# Mutations in a minibinder against a Roseateles DUF4258 protein

The target is a DUF4258 domain-containing protein from Roseateles.

Target sequence: MTFKKFSIPQLERHIRRIVAQPTRVLWTRHAKQRMRQRHVSLEDALECLRKGRIGLPPEVDIPSARLICRLQWYGAARNVQVCVALDDEDPELIVVTVIA

Starting binder, 66 residues in three helices: QSAREREFDRVDREMFEFFRRRAGRGGGPDDDADAWRNLSPSERRRFNAMLRAYFRYARLLQAEAQ

This is the structural model for those sequences.
Amino acid sequence: MTFKKFSIPQLERHIRRIVAQPTRVLWTRHAKQRMRQRHVSLEDALECLRKGRIGLPPEVDIPSARLICRLQWYGAARNVQVCVALDDEDPELIVVTVIA
Amino acid sequence: QSAREREFDRVDREMFEFFRRRAGRGGGPDDDADAWRNLSPSERRRFNAMLRAYFRYARLLQAEAQ
Repeated sequence: MTFKKFSIPQLERHIRRIVAQPTRVLWTRHAKQRMRQRHVSLEDALECLRKGRIGLPPEVDIPSARLICRLQWYGAARNVQVCVALDDEDPELIVVTVIA
Repeated sequence: QSAREREFDRVDREMFEFFRRRAGRGGGPDDDADAWRNLSPSERRRFNAMLRAYFRYARLLQAEAQ
């Protein structure tokens, strides 16, 4: 399956499908540090992945063929953004950073 | 800890250090987003290599757990 051909709603649905199985969400050391520094709980970050919207076109790194999506969620009384990396051949997603 | 777990931890620490070195430049809440946009071609290649390794080792560890 090629994520580059997915519409934004299709990408959002795919991300939600992954997040329904939390063991498929891989949290980098950097993302965890940012969550602590910016006081974003695991619940807040997961809610961003479950309900958030991709506001900007996903970034495609042509040499690596990976897709970087930035989801935004305002439901926690502040703007939380979670950046994830997706790969066509992997059922997981990697949380690269959290912006708040 | 298996050899694969050690390599996963090494890549994870390398990615952490990559961002830590850049975090002090702007100081604002969007530092990571700005750092991403401002990567040189060599820095971008390094970041993508780290992501590729991260996915590879995560997949191998997941397969071992099966």

The site on the target combines nonpolar strand residues (L26, I68, A85, I94, V96), a basic helical region (R29, H30, R34, R38) and an acidic loop (D87, D90, E92). All structures and binding outcomes here are computed predictions, not measurements.

Each mutant is made from and compared with the template, the best design so far. Mutated positions belong to the binder, and target residues are identified as such.

## D to N at position 12, F to L at position 55

Binder D12 forms a salt bridge with target R29 and hydrogen-bonds to its backbone. Binder F55 rests against target A85, L86, D87, D90 and I94. The mutant's predicted affinity is far lower than the template's. No reliable pose emerges, and the lost charge, the lost ring or both may be responsible.

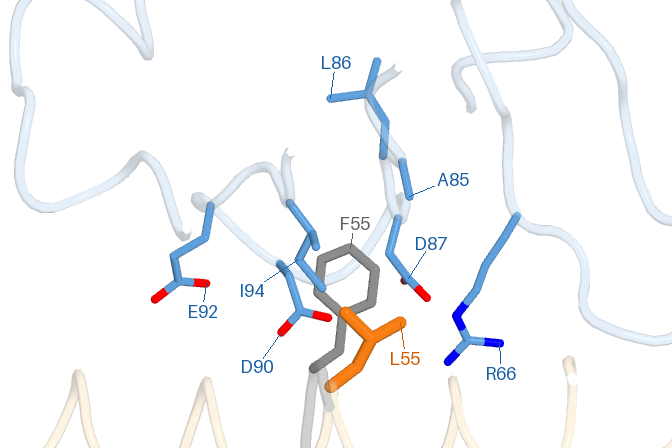
F to L at position 55, overlaid on the template pose near target A85 and I94, with the old side chain gray, the new orange and target residues blue. Dashes in these pictures mark polar contacts in a single prediction; a bond that most other predictions lack is treated as absent in the text.

## A to E at position 33, R to A at 37, R to V at 44

Binder A33 grazes target R70 and I99, binder R37 lies near the like-charged target R70, and binder R44 brushes target D61. These mutations neither help nor hurt modelled binding. Binder E33 meets target I99 and makes a backbone hydrogen bond with target R70, but neither this nor removing the likely repulsion brings a net benefit.

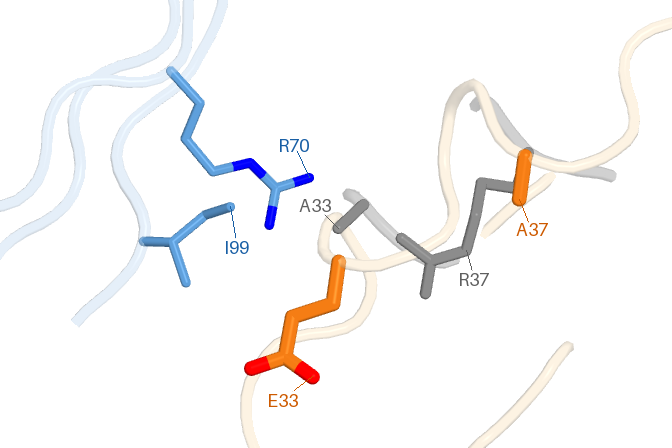
A to E at position 33 and R to A at 37, with target R70 and I99.

## F to Y at position 16, F to E at 55, Q to N at 62

Binder F16 lies against target R29, H30 and Q33, binder F55 covers the patch around target I94, and binder Q62 touches target E92. Predicted binding after these mutations is far weaker. The complex is uncertain; a carboxylate at position 55 plausibly suits neither the nonpolar patch nor its acidic rim, though it is not tested alone.

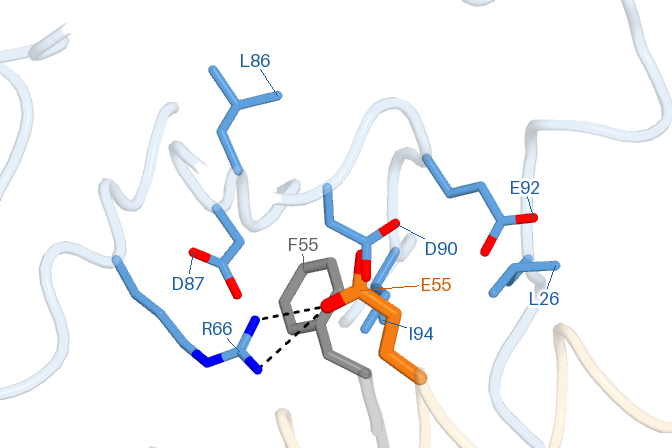
F to E at position 55, with target D87, D90 and I94.

## D to W at position 32

Binder D32 hydrogen-bonds to target H30 and T97 and pairs with target R34. Tryptophan here worsens computed binding greatly. The binder cannot be placed with confidence, probably because a bulky, neutral ring cannot reproduce this compact polar network.

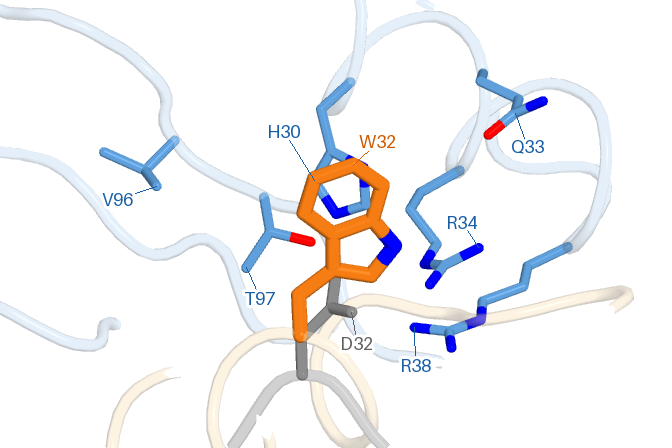
D to W at position 32, overlaid on the template pose near target H30, R34 and T97.

## P to W at position 29, R to E at 37, R to S at 52

Binder P29 makes a backbone hydrogen bond with target R38, while binder R37 and R52 sit near target R70 and R66, respectively. The mutations are expected to leave the complex about as stable. Binder W29 contacts target I99 and binder S52 hydrogen-bonds to target R66. These gains may merely offset the lost bond and lost packing between binder W36 and target V96.

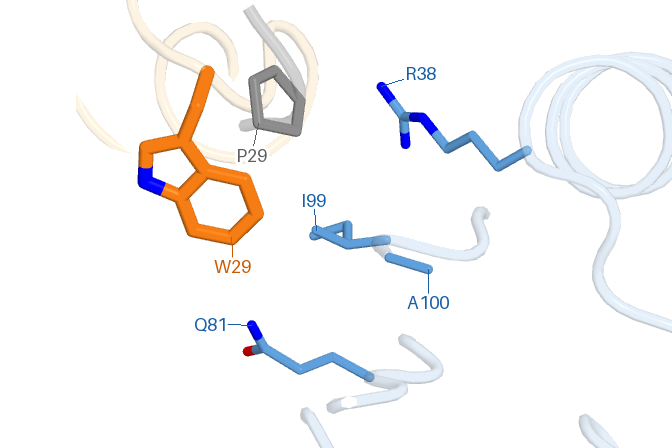
P to W at position 29, with target R38 and I99.

## F to N at position 19, Y to I at position 54

Binder F19 contacts target H30 and V96, and binder Y54 covers target L26, T28 and I94. The mutant's modelled affinity is far below the template's. No dependable pose remains, suggesting that at least one ring supplies necessary packing against the target's strands.

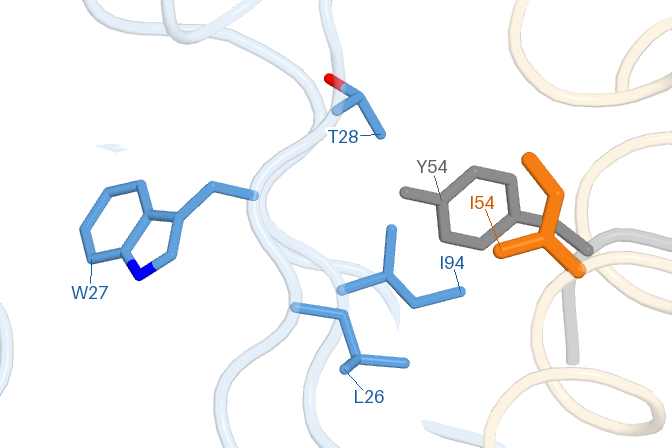
Y to I at position 54, with target L26, T28 and I94.

## R to N at position 4

Binder R4, early in the first helix, has no persistent target contact. Its replacement helps predicted binding greatly, and this mutant becomes the template. Binder N4 also lacks a lasting contact, and binder M15 loses its packing against target T28. The contacts do not explain the gain.

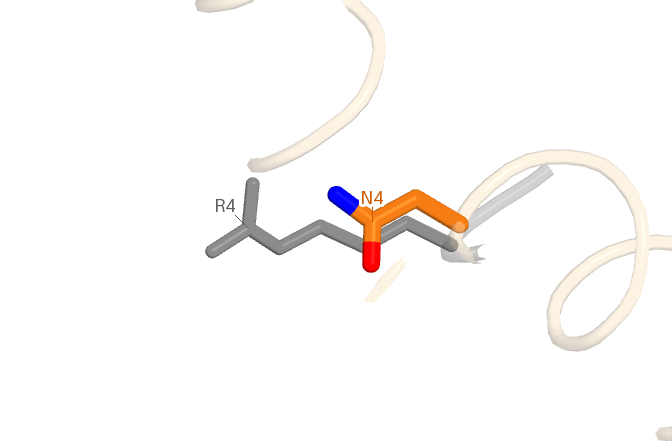
R to N at position 4, with no target residue close enough to draw.

## F to Y at position 19, N to A at 48, R to K at 59

Binder F19 touches target H30 and V96, binder N48 hydrogen-bonds to target D61, and binder R59 forms a salt bridge with target D90. Computed binding after these mutations is much weaker. Binder Y19 keeps the ring's contacts, whereas both polar links disappear. This points toward positions 48 and 59 without clearing the tyrosine.

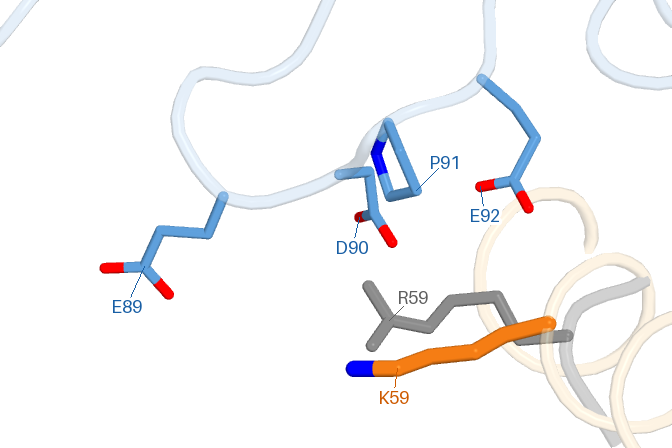
R to K at position 59, with target D90 and E92.

## D to N at position 32, L to Y at 51, F to P at 55

Binder D32 engages target H30, R34 and T97, while binder L51 and F55 meet the patch around target A85. This combination worsens predicted binding sharply, leaving no trustworthy pose. Lost charge, crowding by tyrosine and a proline distorting the third helix are all possible causes.

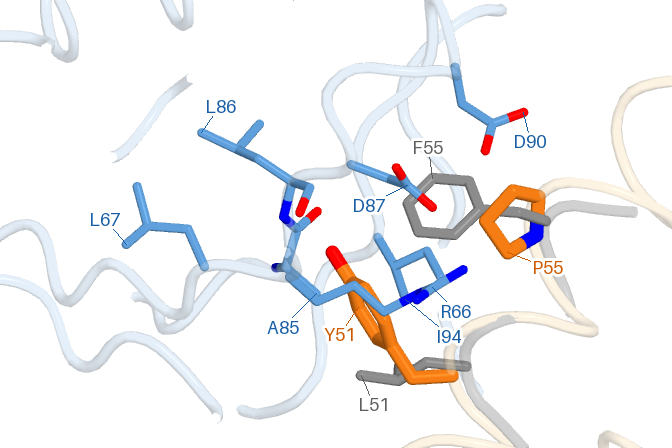
F to P at position 55 and L to Y at 51, overlaid on the template pose near target R66, A85 and I94.

## D to Y at position 12

Binder D12 sits against target R29 and hydrogen-bonds to its backbone. Tyrosine is expected to weaken the complex severely. The pose is unresolved, but a short carboxylate likely fits beside this backbone and its basic side chain in a way a large ring cannot.

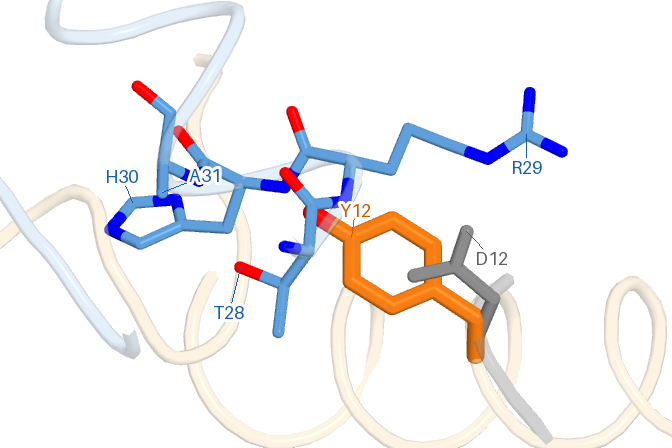
D to Y at position 12, overlaid on the template pose near target T28, R29 and H30.

## A to I at position 35, Q to R at position 62

Binder A35 has no regular target partner, and binder Q62 hydrogen-bonds to target E92. The mutant's predicted affinity is higher, and it becomes the template. Binder R62 forms a salt bridge with target E92, a plausible benefit beside an acidic loop. Binder I35 makes no lasting contact but could contribute indirectly.

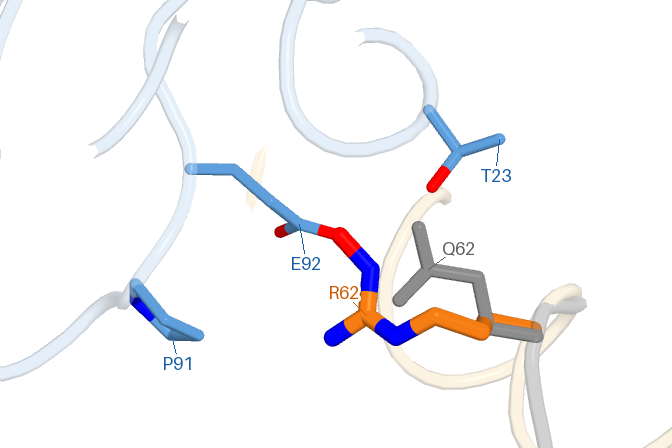
Q to R at position 62, with target P91 and E92.

## M to I at position 15, A to N at 33, N to A at 38

Binder M15 grazes target T28, binder A33 brushes target R70 and I99, and binder N38 has no stable contact. The mutations help modelled binding, and all are carried forward. Binder N33 hydrogen-bonds to target R70, and binder D9 gains a salt bridge with target R29. Either link may matter, though no single mutation can be credited.

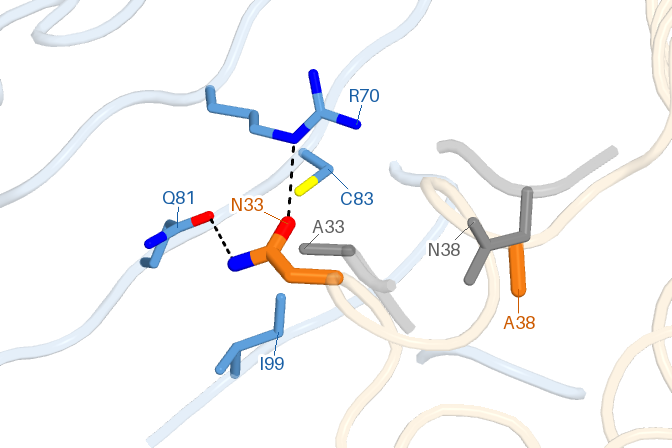
A to N at position 33 and N to A at 38, with target R70 and I99.

## F to V at position 16, R to A at 21, R to K at 52

Binder F16 contacts target R29, H30 and Q33, binder R21 has no regular partner, and binder R52 lies near target R66. Predicted binding afterward is about the same, so the template stays. Binder V16 reaches the same target residues, suggesting that this contact does not require a ring.

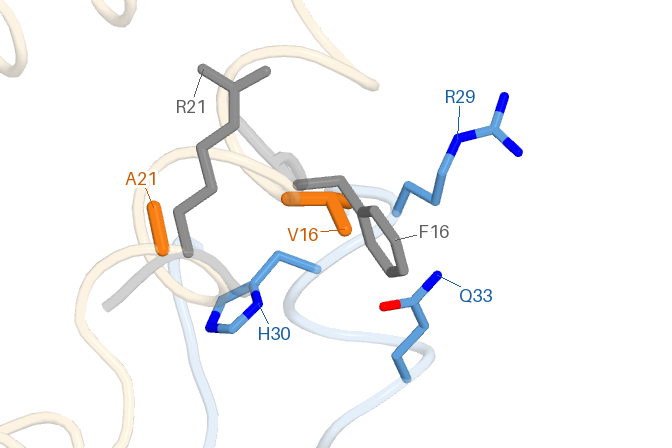
F to V at position 16 and R to A at 21, with target R29, H30 and Q33.

## F to L at position 19, L to Y at 51, F to Y at 55

Binder F19 meets target H30 and V96, binder L51 touches target R66, and binder F55 fills the patch around target A85 and I94. These mutations worsen computed binding greatly, and no convincing pose forms. The nonpolar face may tolerate little change in shape or polarity, although the individual effects are unresolved.

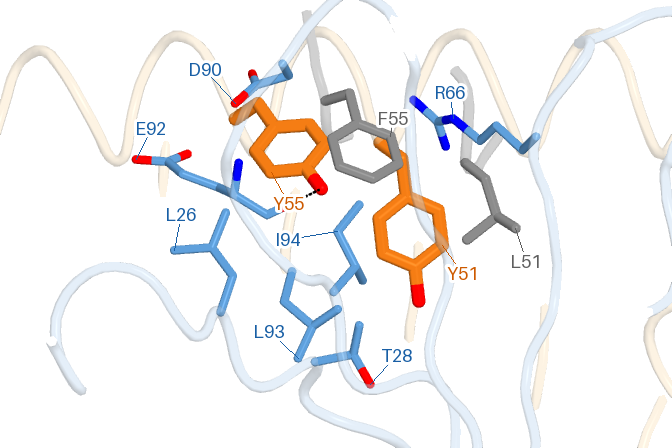
F to Y at position 55 and L to Y at 51, with target R66, D90 and I94.

## W to K at position 36

Binder W36, in the second helix, rests on target I68. Lysine is expected to weaken the complex. It only skims target E59 and D61, and several polar links elsewhere are lost, including that between binder D32 and target H30. Loose proximity to acids apparently cannot replace hydrophobic packing.

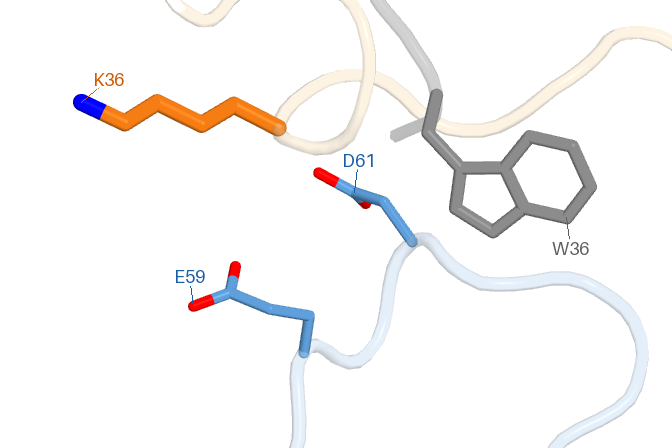
W to K at position 36, with the template overlaid on the mutant pose near target E59 and D61.

## D to A at position 30, W to K at position 36

Binder D30, in a loop, forms salt bridges with target R34 and R38, while binder W36 contacts target I68. The mutant's computed affinity is lower than the template's. Binder A30 holds no contact, and binder K36 merely grazes target E59, V60 and D61. Since lysine alone fares similarly, it probably accounts for the decline.

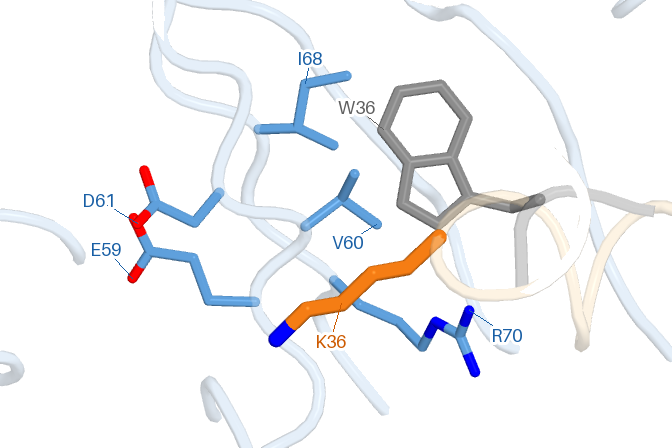
W to K at position 36, with target E59, D61 and I68.

## R to A at position 21, R to K at position 52

Binder R21 lacks a consistent contact, and binder R52 sits near the like-charged target R66. The pair of mutations neither helps nor hurts predicted binding. Binder K52 scarcely reaches target R66, and neither binder arginine appears essential.

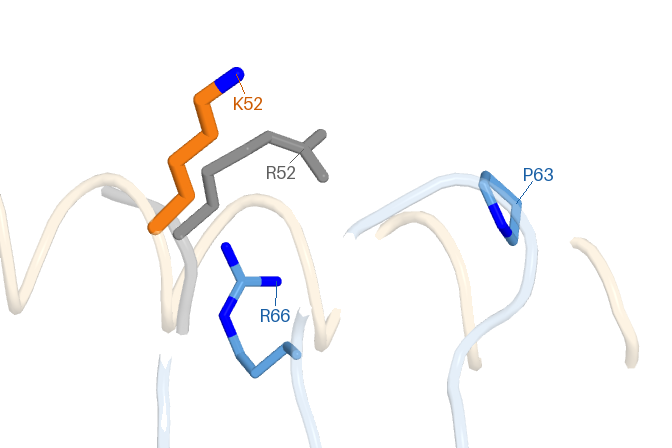
R to K at position 52, with target P63 and R66.

## A to E at position 3, D to A at position 30

Binder A3 has no stable target contact, while binder D30 pairs with target R34 and R38. Modelled binding after these mutations is about the same. Binder A30 loses the salt bridges but keeps a backbone hydrogen bond with target R38, suggesting that this loop charge is dispensable.

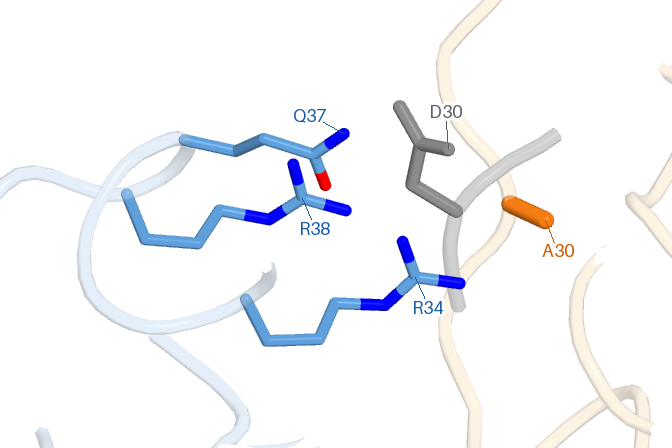
D to A at position 30, with target R34 and R38.

## Final design and what the target favors

The best design carries R to N at position 4, M to I at 15, A to N at 33, A to I at 35, N to A at 38 and Q to R at 62. Its predicted binding is far stronger than that of the starting binder.

Final sequence: QSANEREFDRVDREIFEFFRRRAGRGGGPDDDNDIWRALSPSERRRFNAMLRAYFRYARLLRAEAQ

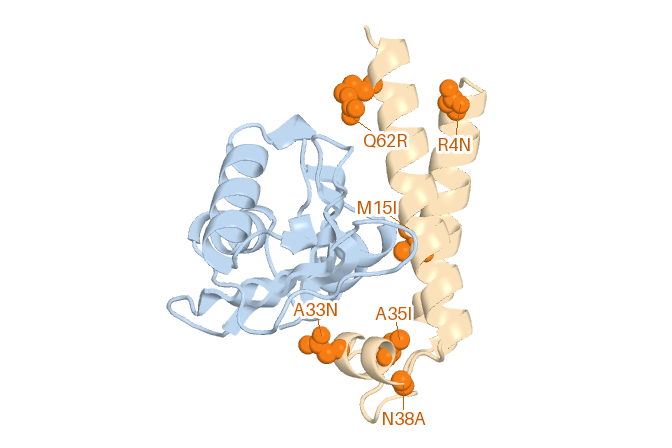
The final complex, with the target pale blue, the binder pale orange and side chains that differ from the start as orange spheres.

The predictions favor a hydrophobic face over the target's strands, built from binder F19, W36, L51, Y54 and F55. Only W36 is tested alone, so support for the others comes from combined mutations.

Around this face, they favor complementary polar side chains. The clearest cases are the short acids of binder D12, beside target R29, and binder D32, beside target H30, R34 and T97. Combined mutants also support arginines at positions 59 and 62 facing target D90 and E92, and asparagine at 33 facing target R70. Asparagine is strongly preferred to arginine at position 4, for reasons the contacts do not reveal.

The predictions disfavor bulky rings at positions 12 and 32, lysine at 36, and every tested combination that replaces binder F19 or F55. Positions 16, 21, 30, 37 and 52 accept some substitutions, so a visible contact or nearby like charge does not by itself show that a residue matters.